# Designing a minibinder against UPF0235 protein GX595_14800

An arginine sits beside a proline on a loop of the bacterial UPF0235 protein GX595_14800, offering a binder both a positive charge and a long stalk to pack against. Nearby lie a second loop with consecutive prolines and several more basic side chains. Nothing here has been tested at the bench: all structures and effects on binding are computed.

Target sequence: MAVHAEGTVLCLRLQPRARQTAVVGMVGERLKIAVQAPPVDGKANAELCRFLAEKAGVPRSAVCILQGETGRDKRVLVRGCDPATLRRHLGV

Starting binder, 85 residues: SEEEEAENLSDAQLYRNFMRLIDELLPFARYKVFEEGLTFEQIKDEVGEMFEELRRKDPAYRRFTRKSVVMNIEWIVEDDKEALQ

Predicted starting complex, target first:
Amino acid sequence: MAVHAEGTVLCLRLQPRARQTAVVGMVGERLKIAVQAPPVDGKANAELCRFLAEKAGVPRSAVCILQGETGRDKRVLVRGCDPATLRRHLGV
Amino acid sequence: SEEEEAENLSDAQLYRNFMRLIDELLPFARYKVFEEGLTFEQIKDEVGEMFEELRRKDPAYRRFTRKSVVMNIEWIVEDDKEALQ
Repeated sequence: MAVHAEGTVLCLRLQPRARQTAVVGMVGERLKIAVQAPPVDGKANAELCRFLAEKAGVPRSAVCILQGETGRDKRVLVRGCDPATLRRHLGV
Repeated sequence: SEEEEAENLSDAQLYRNFMRLIDELLPFARYKVFEEGLTFEQIKDEVGEMFEELRRKDPAYRRFTRKSVVMNIEWIVEDDKEALQ
């Protein structure tokens, strides 16, 4: 998890197949998140961003994928939320 | 039409169909990797062919692509390996 000028950058790893979208834990330096969305038309990325926005208490527009749009490992910017606050809200 | 019906599935229906598709494919992949000791690379084409056959028979799977399905099966197998460490 890294500081950005406007917020926090998360290094994530997706886990497919979830009963609900949730933080699973850590894999190395990556936060592992299970996402309850089909891998169709960007729906998994949309659900990931929705979940992170909800946890951070920021609008959906404040969350964007910086790297890994189609991959398992992603870097995601969460604007308007500092790393310590976001870590606390995600339970990590 | 079958194609039109597949295009109009809700997100919830798409997700349920995805979960069912995983249930169809994952046991084969798990057996090959953990019981027979193969790598996923060695079986990925067969997983893909199994998906294409299922997709041909069932329009519920029409919205999914071979690439994304095979990738997700691989990721689940990777998760299984991590859990064993």

The binder meets this site mainly through helices 1 and 3. Each design modifies the template, meaning the best binder so far.

## Y15S/F18M/M19W/R63K

Binder Tyr15 hydrogen-bonds to the target's Ala18 backbone and lies against Gln36, Ala37 and Pro38. Phe18 touches target Pro39, Met19 touches target Arg17, and Arg63 pairs with target Asp41. Together, the substitutions sharply reduce predicted binding. No reliable pose emerges; losing both aromatic rings from the proline loop is a plausible cause.

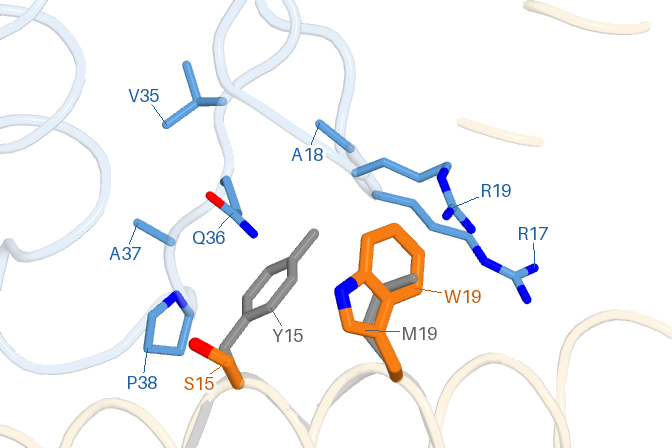
Y15S and M19W overlaid on the template's pose near target Arg17, Ala18 and Gln36 to Pro38, with old side chains gray, new ones orange and target residues blue. Each close-up shows one of several predicted models, with close polar atoms joined by dashes; the text goes by what most predictions agree on, which may be fewer bonds.

## D23Q/R63I

The binder's Asp23 and Arg63 form salt bridges with target Arg17 and Asp41, respectively. The predicted result is a major setback. The model cannot place this binder with confidence, probably because neither replacement supplies a complementary charge.

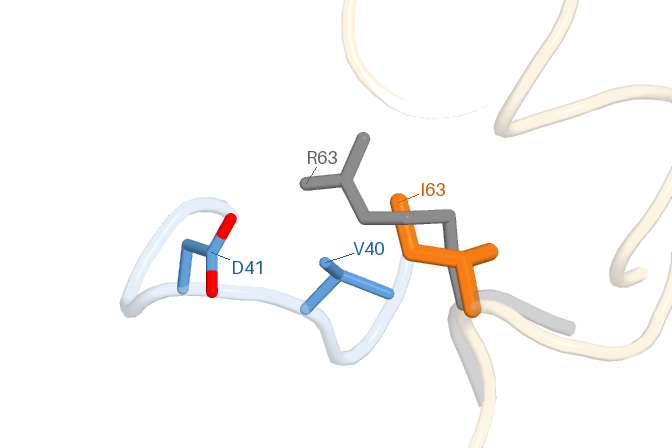
R63I overlaid on the template's pose near target Val40 and Asp41.

## L14K/N72D/W75V/D79T

Binder Leu14 rests on target Pro38 and Lys43, and Asn72 on target Pro16. Trp75 covers target Pro16, Gly71 and Arg72, while Asp79 pairs with target Lys32 and Arg72. The modelled interaction is far weaker than the template's, with no trustworthy pose. Lost packing, lost salt bridges and a lysine facing target Lys43 could all contribute.

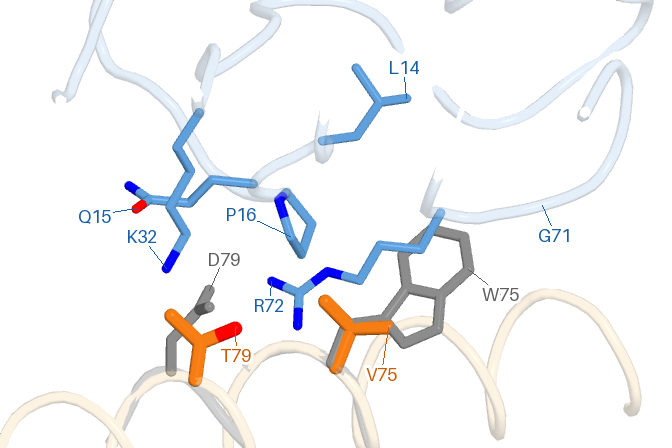
W75V and D79T overlaid on the template's pose near target Pro16, Lys32, Gly71 and Arg72.

## F18W/L54E/R63K/N72Y

Binder Phe18 touches target Pro39, Asn72 touches target Pro16, and Arg63 pairs with target Asp41; Leu54 has no stable contact. This design ranks higher for predicted binding and becomes the template.

Trp18 now spans target Pro38, Pro39 and Val40. Tyr72 packs against target Pro16 and Pro39 and hydrogen-bonds to the Arg17 backbone, while Lys63 preserves the salt bridge. Binder Leu26 replaces Ile22 against target Arg17, and Trp75 loses its Pro16 contact and its backbone hydrogen bond to target Arg72. Aromatic faces stack well on prolines, so the larger rings probably help, though neither is tested alone.

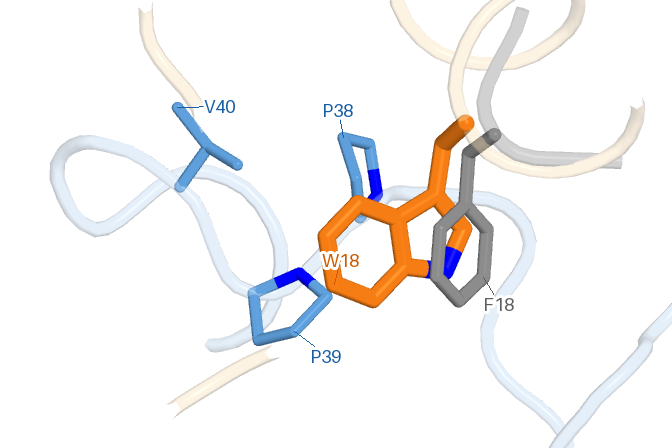
F18W beside target Pro38, Pro39 and Val40.

## E7G/D58N

Binder Glu7 and Asp58 sit in loops without lasting target contacts. The pair is predicted to benefit binding and is carried forward. Neither new residue engages the target, so the contacts leave this gain unexplained.

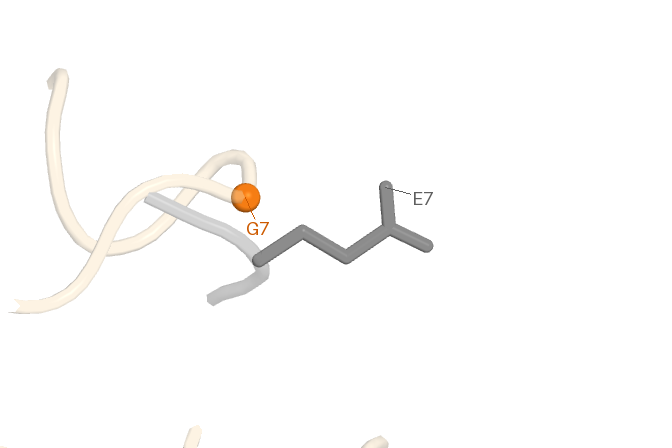
E7G, with no target residue close enough to draw.

## Y72L/E82Y

Binder Tyr72 links target Pro16, Arg17 and Pro39, and Glu82 pairs with target Arg13. These substitutions greatly reduce predicted binding, leaving the pose uncertain. Leucine lacks the flat ring and hydroxyl, and tyrosine lacks glutamate's charge; either loss may matter.

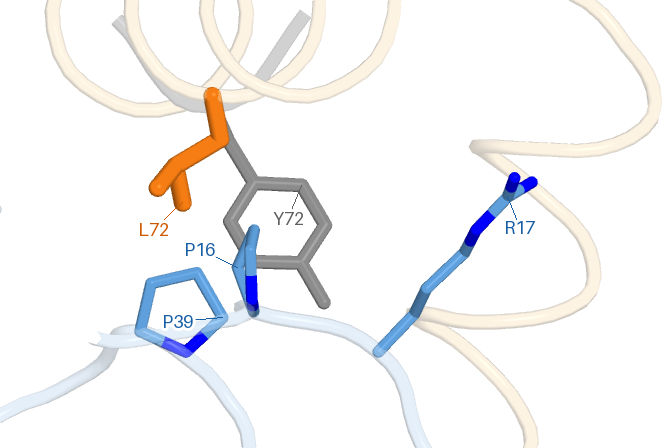
Y72L near target Pro16, Arg17 and Pro39.

## M19A/D79N

Binder Met19 lies along target Arg17, while Asp79 touches target Pro16 and pairs with Lys32 and Arg72. The prediction is a severe setback, without a dependable pose. Alanine is probably too short to reach the arginine, and asparagine keeps aspartate's shape but cannot form salt bridges.

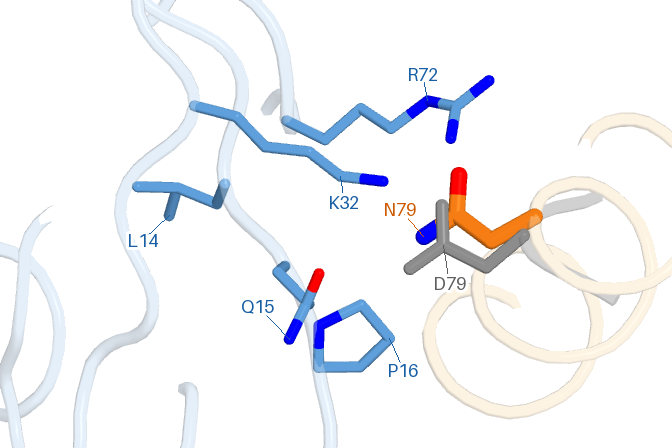
D79N overlaid on the template's pose near target Pro16, Lys32 and Arg72.

## L14Q/Y15H

Binder Leu14 contacts target Pro38 and Lys43; Tyr15 contacts target Ala18 and Gln36 to Pro38. The variant's computed interaction is much weaker than the template's, and its placement is unresolved. Both replacements are more polar, which likely suits this largely nonpolar patch poorly.

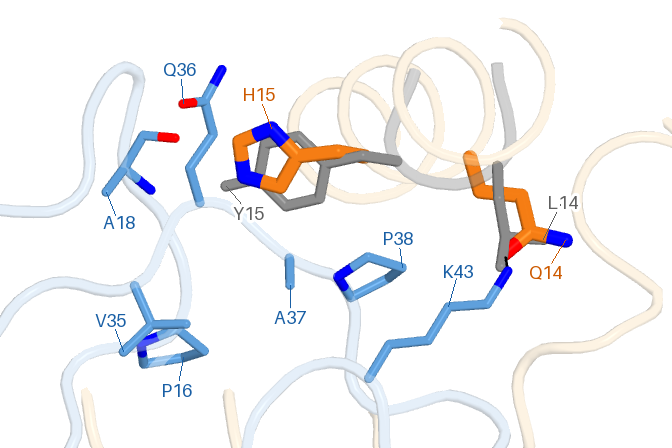
L14Q and Y15H near target Ala18, Gln36 to Pro38 and Lys43.

## Y61F/K63R/S68E/Y72F

Binder Tyr61 has no stable contact, Lys63 pairs with target Asp41, Ser68 grazes target Pro39, and Tyr72 joins target Pro16, Arg17 and Pro39. Against the template, this design ranks far lower for predicted binding.

Arg63 keeps the salt bridge and Glu68 packs against target Pro39. Phe72 contacts target Pro16, Pro39 and Ala44 but loses the hydrogen bond. Binder Asp23 and Leu26 release target Arg17, and Trp18 leaves target Val40. Although binder Asp80 picks up Arg17 and Trp75 regains Pro16, the pattern suggests that the tyrosine hydroxyl helps organize the arginine's loop.

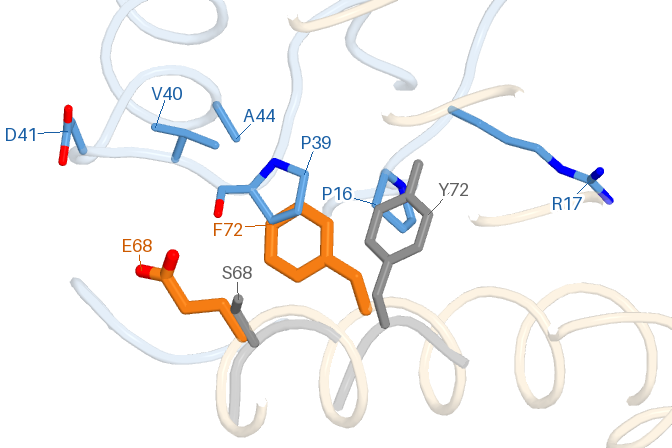
Y72F and S68E near target Pro16, Arg17, Pro39 and Ala44.

## A6E/L38M

Ala6 and Leu38 occupy binder loops and make no steady target contact. The substitutions are predicted to be beneficial, and this design becomes the template. Neither new side chain engages the target, but binder Trp75 recovers its packing on target Pro16. Any effect is presumably indirect.

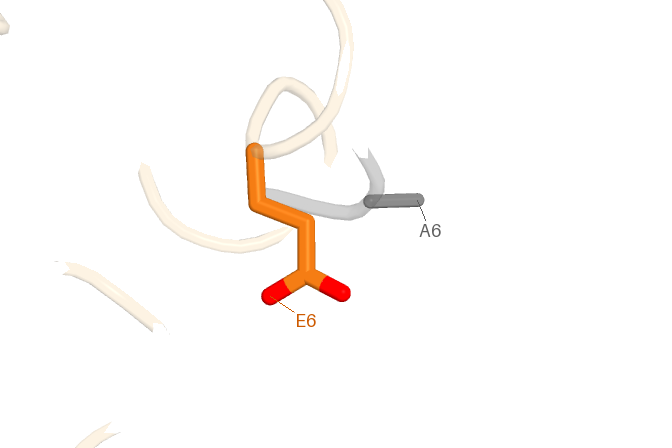
A6E, with no target residue within drawing range.

## S68N/L84A

Binder Ser68 just brushes target Pro39, and Leu84 has no lasting contact. Changing them reduces predicted binding. Asn68 packs against target Pro39 and hydrogen-bonds to its backbone, and binder Lys63 reaches target Val40. However, Trp18 loses Val40 and Tyr72 loses its hydrogen bond to target Arg17, which may outweigh those additions.

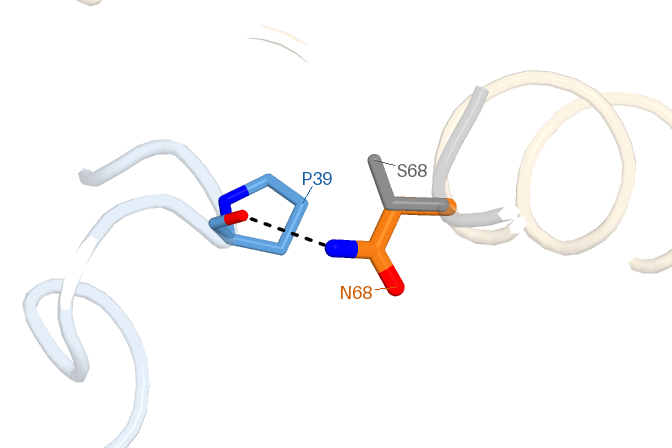
S68N beside target Pro39.

## S68N/D80E

Here the same serine, at the edge of target Pro39, changes alongside binder Asp80, which has no steady contact. The computed outcome is a setback. Asn68 again packs and hydrogen-bonds at Pro39, while Glu80 stays unengaged. No contacts are lost, so they do not account for the decline.

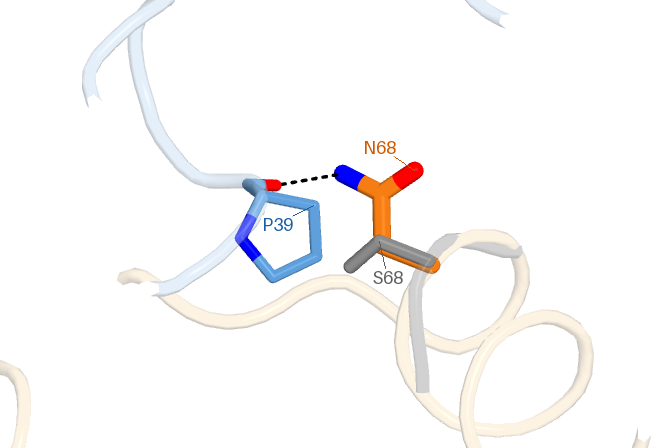
S68N next to target Pro39.

## F34R/Q42E

Binder Phe34 in helix 1 and Gln42 in helix 2 have no persistent target contacts. The variant is expected to bind more weakly than the template. Neither replacement engages the target, although binder Ser68 gains a hydrogen bond to the target's Pro39 backbone. The interface offers no clear explanation.

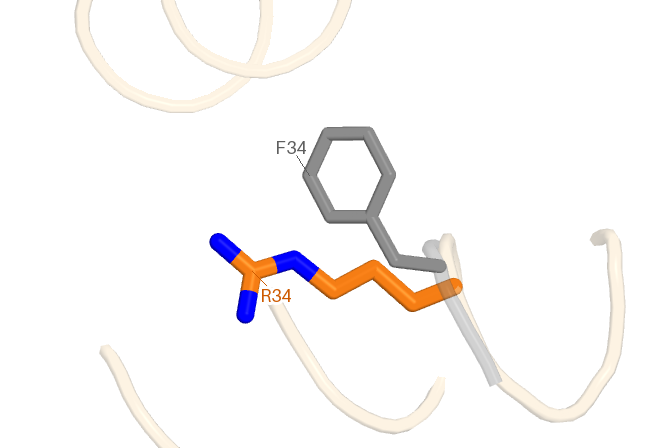
F34R, with no target residue near enough to show.

## L9E/Q13E

Binder Leu9 and Gln13, around the start of helix 1, make no stable target contact. This design ranks below the template for predicted binding. Neither glutamate finds a partner, and the cause is unclear; extra negative charge does not automatically help against a basic site.

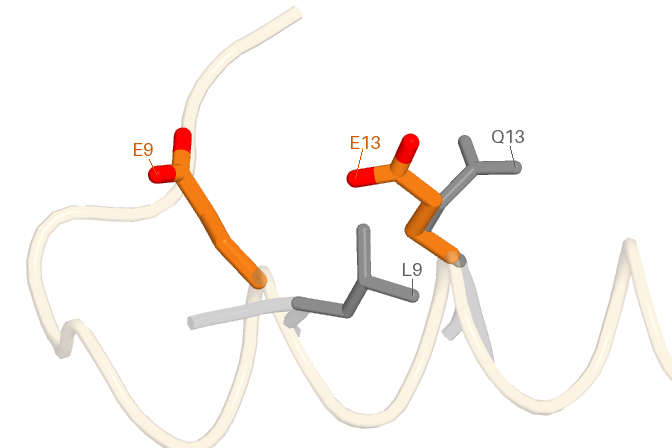
L9E and Q13E, with the old binder overlaid on the new pose and no target residue close enough to draw.

## S1G/S68N

Binder Ser1 has no steady contact, and Ser68 skims target Pro39. The combination is predicted to be detrimental. The changes seen with S68N/L84A recur, including the loss of Tyr72's hydrogen bond, and binder Ile22 also meets target Arg17. Every design carrying S68N falls behind, suggesting that asparagine fits poorly despite its own hydrogen bond, although it is never tested alone.

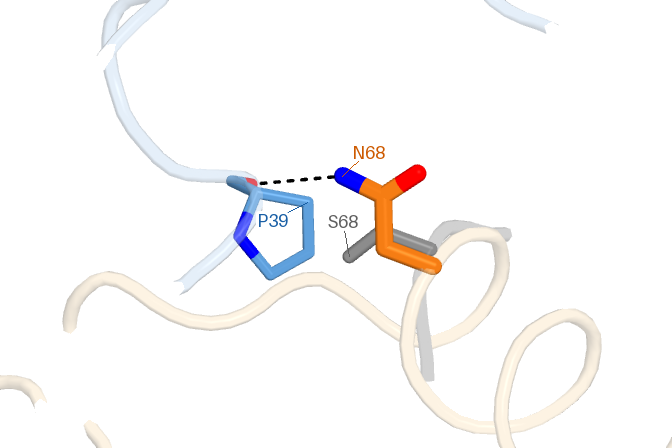
S68N against target Pro39.

## R55K/R62K

Neither binder arginine maintains contact with the target. The substitutions do essentially nothing to predicted binding, and the template stays. The lysines keep the charge and remain unengaged, which fits the neutral result.

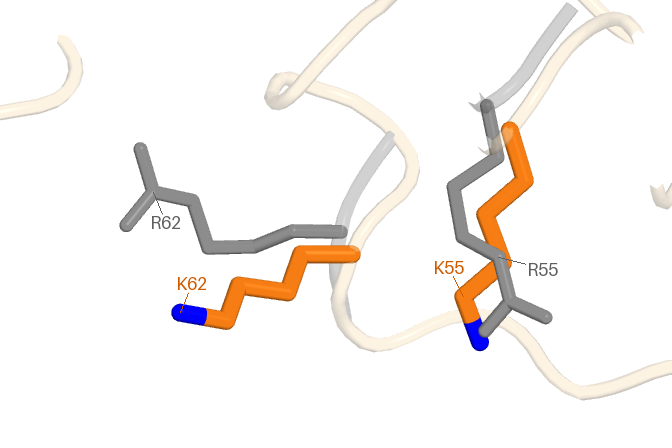
R55K and R62K, with no target residue in drawing range.

## D23H/L26I/F64N/S68A

Binder Asp23 pairs with target Arg17 while Leu26 packs against it. Phe64 rests on target Val40, and Ser68 grazes target Pro39. The model predicts a large setback and finds no convincing pose. Removing both a salt bridge and an aromatic contact probably loosens the hold on both loops.

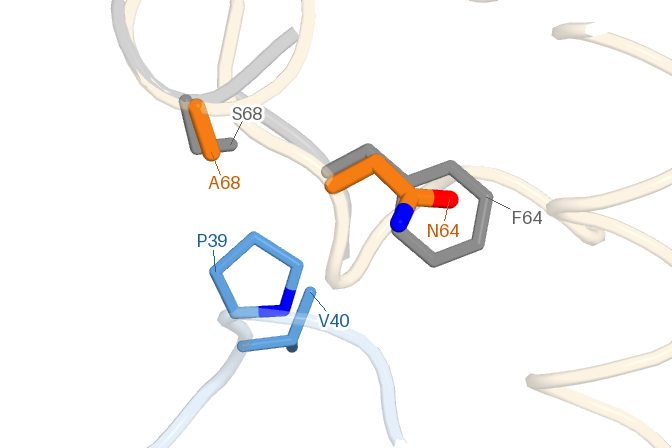
F64N and S68A overlaid on the template's pose near target Pro39 and Val40.

## Y15I/R30K/Y72M/I76V

Binder Tyr15 and Tyr72 each contact the proline loop and hydrogen-bond to the backbone of the arginine's loop. Ile76 touches target Pro16 and Arg17, and Arg30 sits near that like-charged arginine. The predicted interaction is far weaker than the template's, with no credible pose. Losing both tyrosines is a likely cause, and lysine would not relieve any repulsion.

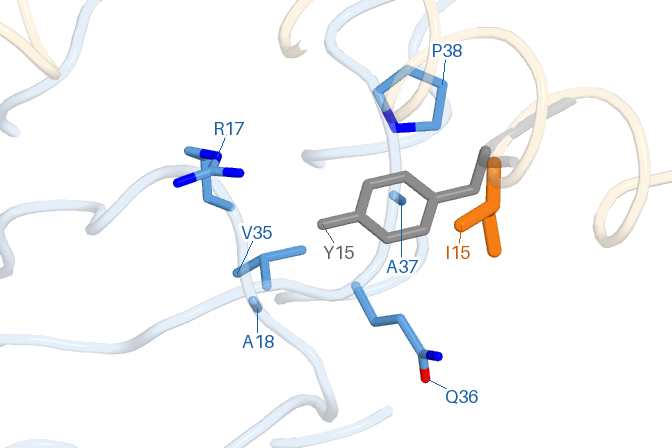
Y15I overlaid on the template's pose near target Ala18 and Gln36 to Pro38.

## Y72D/I76M

Binder Tyr72 and Ile76 both contact target Pro16 and Arg17, with the tyrosine also reaching Pro39. This design ranks far below the template for predicted binding.

Asp72 forms a salt bridge with target Arg17 and still touches Pro39, but both new residues leave Pro16. Binder Tyr15 and Trp18 gain contact with Arg17, while Tyr15 loses target Gln36 and Ala37 and Leu14 loses Pro38. Crowding around the arginine apparently cannot replace broad coverage of both loops.

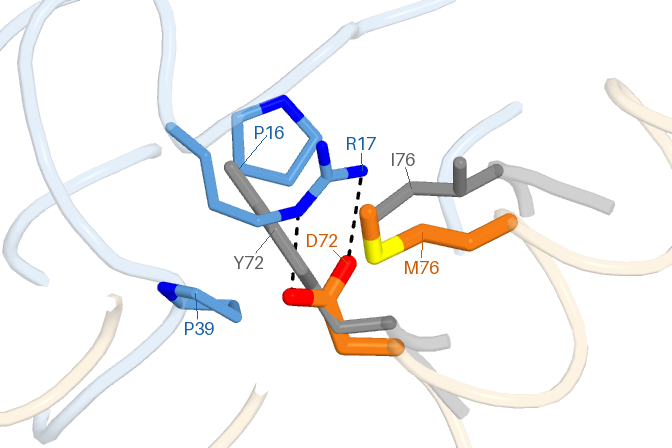
Y72D and I76M near target Pro16, Arg17 and Pro39.

## What the target wants from a binder

The best design carries A6E/E7G/F18W/L38M/L54E/D58N/R63K/N72Y. Its predicted binding is far better than the starting binder's, with a confidently modelled interface.

Final sequence: SEEEEEGNLSDAQLYRNWMRLIDELLPFARYKVFEEGMTFEQIKDEVGEMFEEERRKNPAYRKFTRKSVVMYIEWIVEDDKEALQ

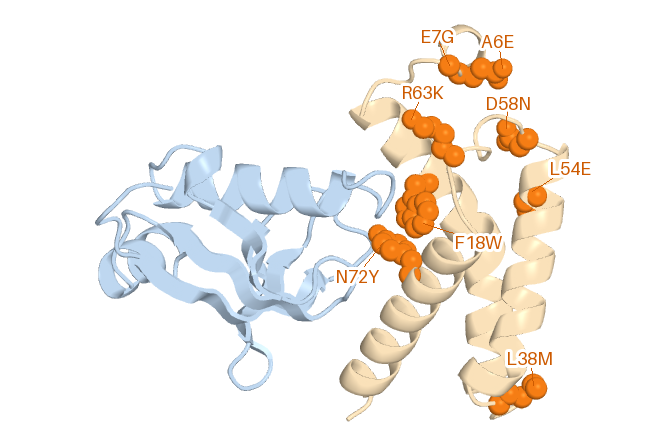
The final complex, with the target pale blue, the binder pale orange and side chains that differ from the start as orange spheres.

Because the substitutions come in groups, preferences at single positions are inferences. The predictions favor aromatic and nonpolar cover over the target's prolines: binder Leu14, Tyr15, Trp18 and Phe64 along target Gln36 to Val40, and Tyr72, Trp75 and Ile76 around target Pro16. Tyrosines at binder positions 15 and 72 also supply hydrogen bonds to the target backbone.

They also favor matched charges around that core. Target Arg17 takes binder Asp23, with Met19 and Leu26 packing alongside. Binder Asp11 meets target Lys43, and Glu78, Asp79 and Glu82 serve the target's Arg72, Lys32 and Arg13 cluster. Binder position 63 supplies a positive partner for target Asp41.

The predictions argue against shrinking the aromatic residues, making the proline contacts polar, neutralizing the salt bridges, or replacing binder Ser68 with asparagine. An added hydrogen bond or salt bridge does not by itself improve predicted binding; the favored binder holds both target loops at once.